A phenylalanine next to a proline, in a loop of a putative methyltransferase from Pseudomonadota, is the landmark of this site. Beside it lie strands bearing valines and an isoleucine, with charged residues around the edge. Our 70-residue minibinder meets this surface with two helices and adjoining loops. Every structure and change in binding here comes from a computational model's assessment of predicted interfaces, and none is measured.

Target sequence: MLDMPALKKFFHADTWRQSIDRFPLSGMALVDTVNQLQPRVVVDVGCGFNPFKGKIRNLVGIDIVNEHADIVCDLHDAPFKAESVDVALALGSINFGTEQHILDALAVVSRWLVPGGRLFMRGNPGQSVDPSVPIFPWSAQRVQDYGSRVGLALGGEVREETLIDAWDKPIRRLFWSYAKVGA

Starting binder: MEYQLSAERKRILYKLAKKYEVTADEFLRAQKAAEEFDKEHGKKISLEEFKKYVEKAIKAIIKEDEDADD

A model of the two together, with the target as the first chain:
Amino acid sequence: MLDMPALKKFFHADTWRQSIDRFPLSGMALVDTVNQLQPRVVVDVGCGFNPFKGKIRNLVGIDIVNEHADIVCDLHDAPFKAESVDVALALGSINFGTEQHILDALAVVSRWLVPGGRLFMRGNPGQSVDPSVPIFPWSAQRVQDYGSRVGLALGGEVREETLIDAWDKPIRRLFWSYAKVGA
Amino acid sequence: MEYQLSAERKRILYKLAKKYEVTADEFLRAQKAAEEFDKEHGKKISLEEFKKYVEKAIKAIIKEDEDADD
């Protein structure tokens, strides 16, 4: 079971907060891509400081702890009906716990999406050095496999990019998108 | 600069949205209505008055959408 108290404590830590204030936000390239889809509503899962609010049109940010979110809650407790979301973002937020935790989170977002709706994701292919915050290591094979298991089709190639973290060190991240099956 | 409700008022909006199981679009519309009301009245309203307004707004939004689906 994912240890929600430990996860909340990690994201409240001053060290993490300082790193996010100085860390360039990956995924800002998505702003134009998402807006060009002309979505009626976009949900940013694990929005943190909610940096897309006001840039991506019609956005609702959710986060487990950050008061800058529009809704502070676990994604499993979000108040949305099925098939009501045009676009969802999960840029590093569906990346913790066991395989079952990942699949359960993906299933929740898949339920929200309209047929043909899009989910844009960033995943960490590494492993956590902190056992209280277990990062789940994404891979291209897992992207394909997990999507098919929850009714999400891969929307293109899984891209790997090297980003620069808050300490000016290179880090690897995977980027991909899904489309909700049934379009 | 985006207007932002206080943490307490965000929690009220969330609880009402969950009670009525709104769509994400309905949430966004309710949030805008809540923010406009809060901006206009701000410190002059109680949490109870805010809650009453937002609940009424959510019910109206849901009814509009139900009527449109028919």

## Glutamine at 10

We begin with glutamine in place of the binder's Lys10, which hydrogen-bonds from the first helix to the backbone of target Glu67 and Ala69. Computed binding goes down. Gln10 bonds to the backbone of target Asp70 instead, probably a poor exchange for an amine that reaches two carbonyls.

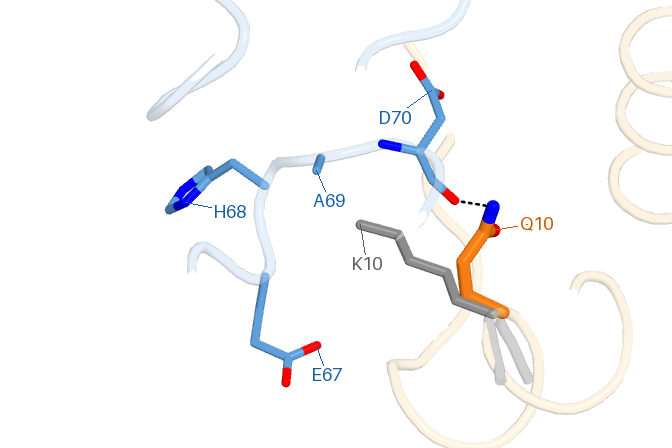
Glutamine in place of Lys10 near target Glu67, Ala69 and Asp70, with the old side chain gray, the new one orange and the target's residues blue. Only one of the repeated predictions is pictured each time, with dashes for its possible hydrogen bonds; the text counts only contacts that most of the models share.

## Valine at 24, serine at 25

In the binder's second helix, valine goes in place of Ala24, which packs against target Val41 and Phe80, and serine in place of Asp25, which rests on Val41. The pair is predicted to be damaging. Val24 additionally reaches target Val43 and Val85, while Ser25 only grazes Val41. More hydrophobic contact is apparently not enough, though either replacement could be responsible.

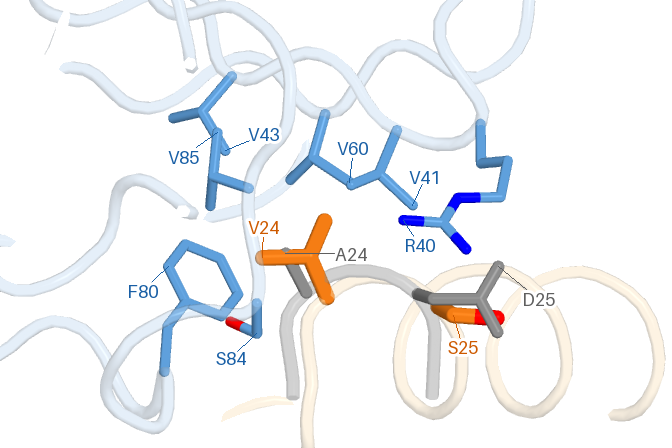
Valine in place of Ala24 and serine in place of Asp25, near target Val41, Val43, Phe80 and Val85.

## Tyrosine at 27

Binder Phe27 lies against target Val60, Ile71 and Phe80. With tyrosine in its place, computed binding goes up, making this the best design so far. The ring keeps those partners and adds target Pro79, so the gain may come from fuller packing.

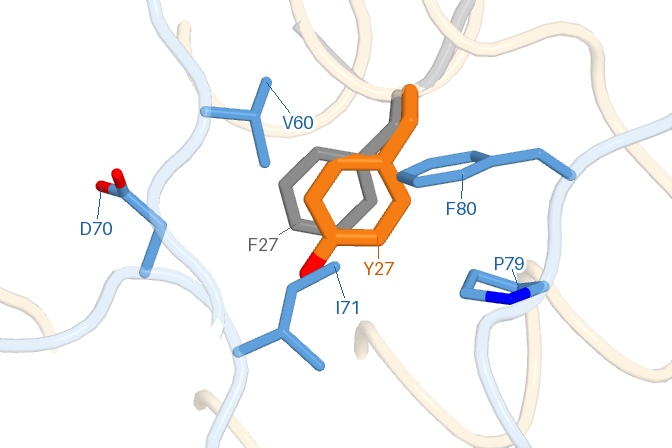
Tyrosine in place of Phe27, among target Val60, Ile71, Pro79 and Phe80.

## Threonine at 4, isoleucine at 21

Two binder loops change: threonine in place of Gln4, which hydrogen-bonds to the backbone of target His68, and isoleucine in place of Glu21, which brushes target Pro79 and Lys81. The variant is predicted to be very damaging. Ile21 packs on Lys81, but Thr4 makes no lasting contact, perhaps because it is too short.

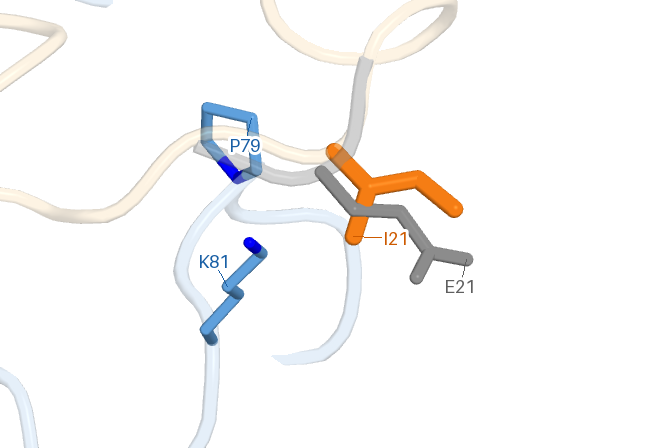
Isoleucine in place of Glu21, beside target Pro79 and Lys81.

## Isoleucine at 22, histidine at 23

Between the binder's helices, Val22 makes a backbone-to-backbone hydrogen bond with target Lys81, and Thr23 touches Lys81 and target Ser84. Putting isoleucine in place of Val22 and histidine in place of Thr23 sends computed binding down. The same contacts persist, so they leave the decline unexplained.

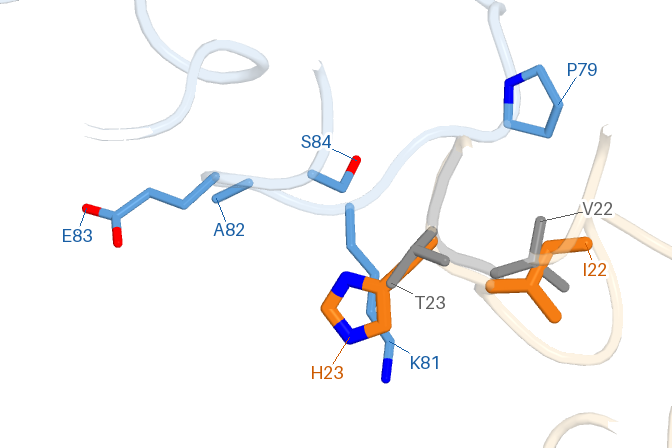
Isoleucine in place of Val22 and histidine in place of Thr23, near target Lys81 and Ser84.

## Asparagine at 10

Next comes asparagine in place of binder Lys10, the partner of the target backbone at Glu67 and Ala69. Computed binding goes down sharply. Asn10 loses both bonds and hardly reaches Ala69 or Asp70. Together with glutamine, this suggests that length and positive charge matter here.

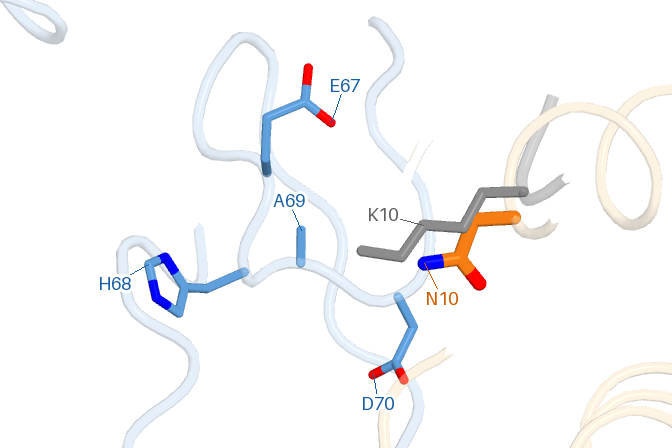
Asparagine in place of Lys10, near target Glu67, Ala69 and Asp70.

## Isoleucine at 14

Binder Tyr14, in the first helix, covers target Ile71, Cys73 and Pro79 and hydrogen-bonds to the backbone of Asp77. Isoleucine in its place is predicted to be severely damaging. Only the Ile71 contact survives, presumably because a short aliphatic group can neither span the patch nor donate the bond.

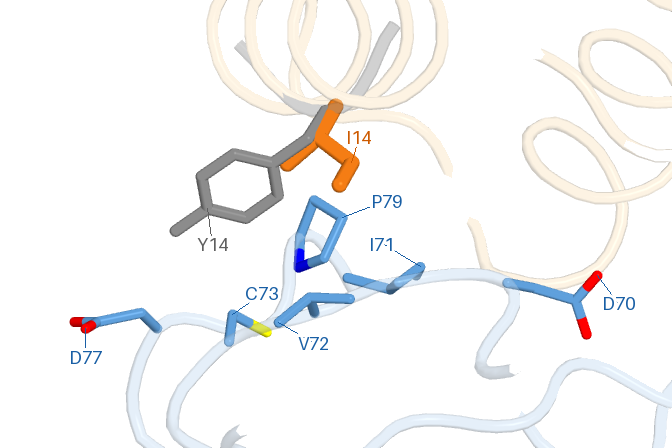
Isoleucine in place of Tyr14, facing target Ile71, Cys73, Asp77 and Pro79.

## Glutamine at 14, leucine at 31

Here the binder has glutamine in place of Tyr14, with its broad packing and bond to target Asp77, and leucine in place of Gln31, which packs on and hydrogen-bonds to target Asp70. Computed binding goes far down. Gln14 touches only target Ile71, and Leu31 packs without bonding. Given the isoleucine result, the missing tyrosine is the likelier cause.

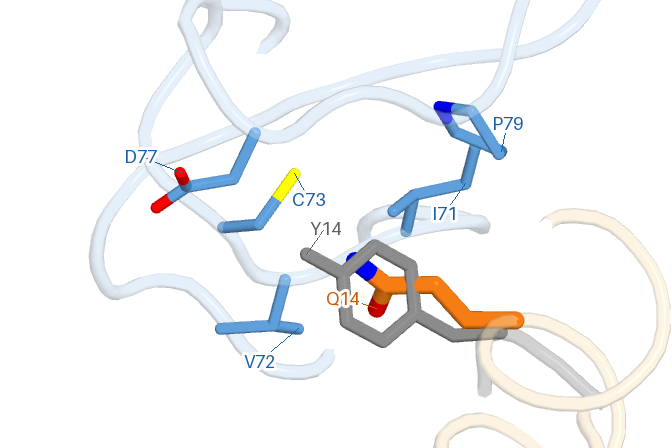
Glutamine in place of Tyr14, facing target Ile71, Cys73, Asp77 and Pro79.

## Glutamate at 4, glycine at 21

This variant carries glutamate in place of binder Gln4, bonded to the backbone of target His68, and glycine in place of Glu21, in light contact with target Pro79 and Lys81. It is predicted to be advantageous and becomes the best design so far. Glu4 hydrogen-bonds to His68, Gly21 stays marginal, and binder Ala7 now meets target Glu67, although Tyr27 leaves target Val60. The carboxylate may suit histidine, or glycine may ease the turn; the two are not separated.

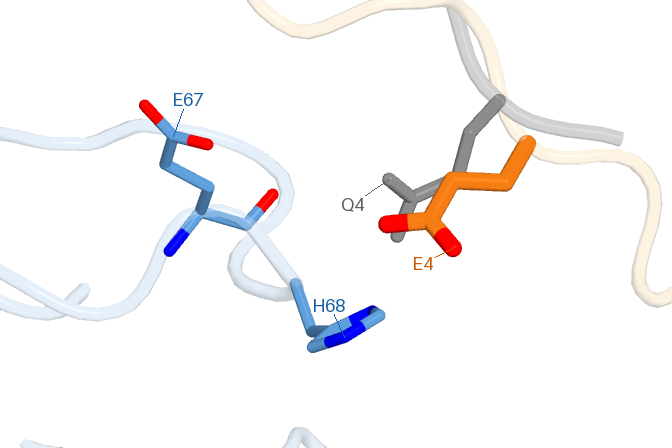
Glutamate in place of Gln4, near target Glu67 and His68.

## Arginine at 32, valine at 35

Along the binder's second helix, we have arginine in place of Lys32, which skims target Asn58, and valine in place of Glu35, which sits near the like charge of target Asp70. The predicted damage is large. Arg32 bonds to Asn58 and Val35 removes the repulsion, but binder Glu2, Glu4 and Ala7 lose their target contacts. A shifted pose may outweigh the local gains.

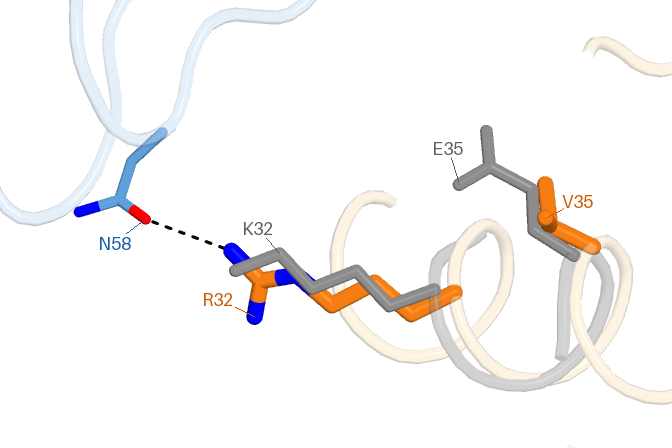
Arginine in place of Lys32 and valine in place of Glu35, with target Asn58.

## Alanine at 40

Glu40, farther along that binder helix, has no regular target partner. Alanine in its place leaves computed binding about level, and the best design so far stands. Ala40 also touches nothing steadily, which probably explains the indifference.

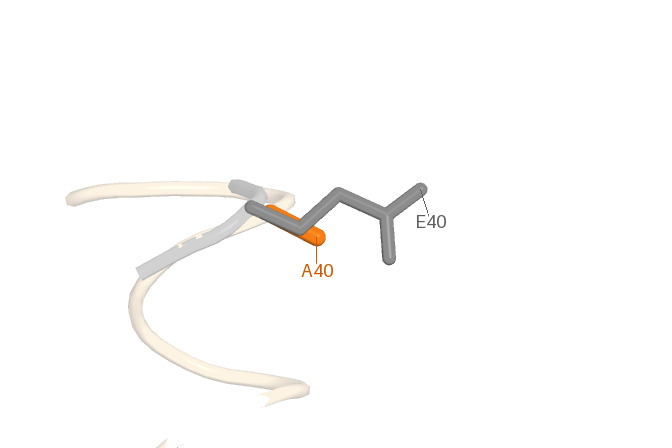
Alanine in place of Glu40, with no target residue close enough to draw.

## Phenylalanine at 27, leucine at 31

Phenylalanine returns in place of binder Tyr27, now against target Ile71, Pro79 and Phe80, along with leucine in place of Gln31, bonded to target Asp70. The combination is predicted to be tolerated, without displacing the best design so far. Phe27 trades Pro79 for target Val60, and Leu31 keeps only the packing on Asp70. New contacts, including binder Val22 on Pro79, may compensate.

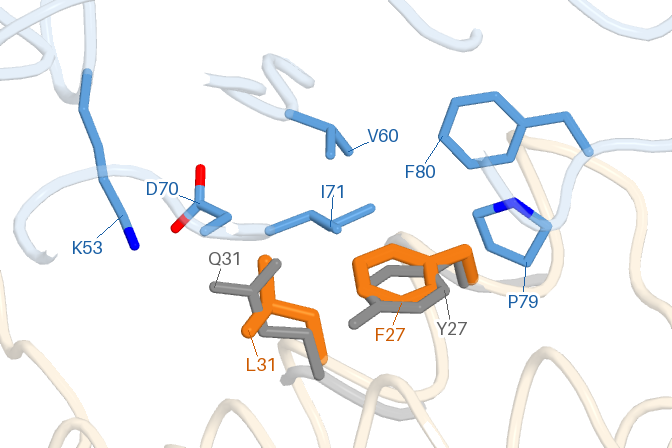
Phenylalanine in place of Tyr27 and leucine in place of Gln31, near target Val60, Asp70, Ile71, Pro79 and Phe80.

## Aspartate at 21, tryptophan at 27

Now take aspartate in place of binder Gly21, just beside target Lys81, and tryptophan in place of Tyr27, on target Ile71, Pro79 and Phe80. Computed binding goes down steeply. Asp21 forms a salt bridge with Lys81, yet Trp27 loses Phe80, and the backbone bonds from binder Val22 to Lys81 and Ala24 to target Ser84 disappear. Either the larger ring or the altered turn could unseat this loop.

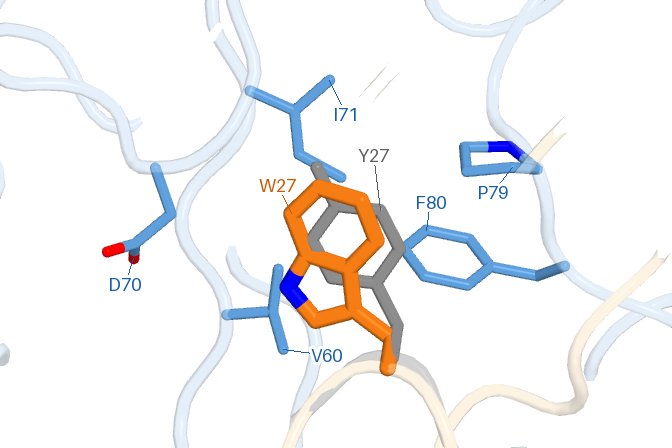
Tryptophan in place of Tyr27, among target Val60, Ile71, Pro79 and Phe80.

## Asparagine at 25, glutamine at 26

Two binder acids become amides: asparagine in place of Asp25, at the fringe of target Arg40 and Val41, and glutamine in place of Glu26, which has no steady partner. Computed binding is essentially unchanged, and neither is kept. Asn25 bonds to the Arg40 backbone and packs on Val41, while Gln26 stays free. Such peripheral contacts seem to count for little.

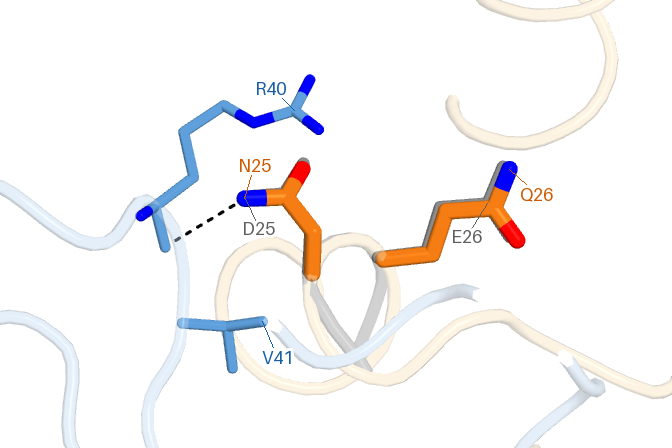
Asparagine in place of Asp25 and glutamine in place of Glu26, near target Arg40 and Val41.

## Glutamine at 24, methionine at 28

Binder Ala24 nestles against target Val41 and Phe80, with a backbone bond to Ser84, and binder Leu28 leans on target Asn58 and Val60. Glutamine in place of Ala24, with methionine in place of Leu28, is predicted to be highly damaging. The model cannot place this binder confidently, so its contacts are unknown. Crowding a polar group into alanine's hydrophobic niche is one possible cause.

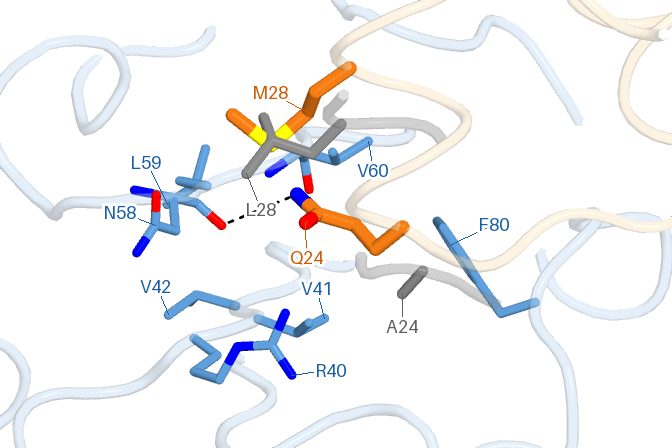
Glutamine in place of Ala24 and methionine in place of Leu28, near target Val41, Asn58, Val60 and Phe80.

## What the target wants

The best design overall carries Glu4, Gly21 and Tyr27. Its predicted binding is far better than the starting binder's, and its modelled interface is confident.

Final binder: MEYELSAERKRILYKLAKKYGVTADEYLRAQKAAEEFDKEHGKKISLEEFKKYVEKAIKAIIKEDEDADD

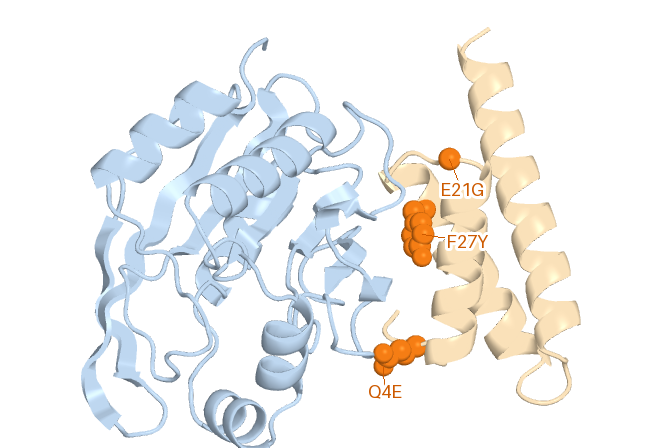
The final complex, with the target pale blue, the binder pale orange and side chains that differ from the start as orange spheres.

The predictions favor two binder aromatics around target Ile71 and Pro79: Tyr14, which also bonds to the Asp77 backbone, and Tyr27, with phenylalanine workable alongside Leu31. They favor a long, positive Lys10 for the target backbone at Glu67 and Ala69, and Glu4 near target His68 in combination with Gly21. The binder's Val22, Thr23, small Ala24 and hydrophobic Leu28 appear best retained, though they were only varied in pairs. Binder position 40 accepts alanine, and 25 and 26 accept amides.

The predictions argue against shortening binder residues 10 or 14 and, less certainly, against extra bulk at 24 or tryptophan at 27. A new salt bridge or hydrogen bond at the rim looks a poor bargain when established contacts are lost with it.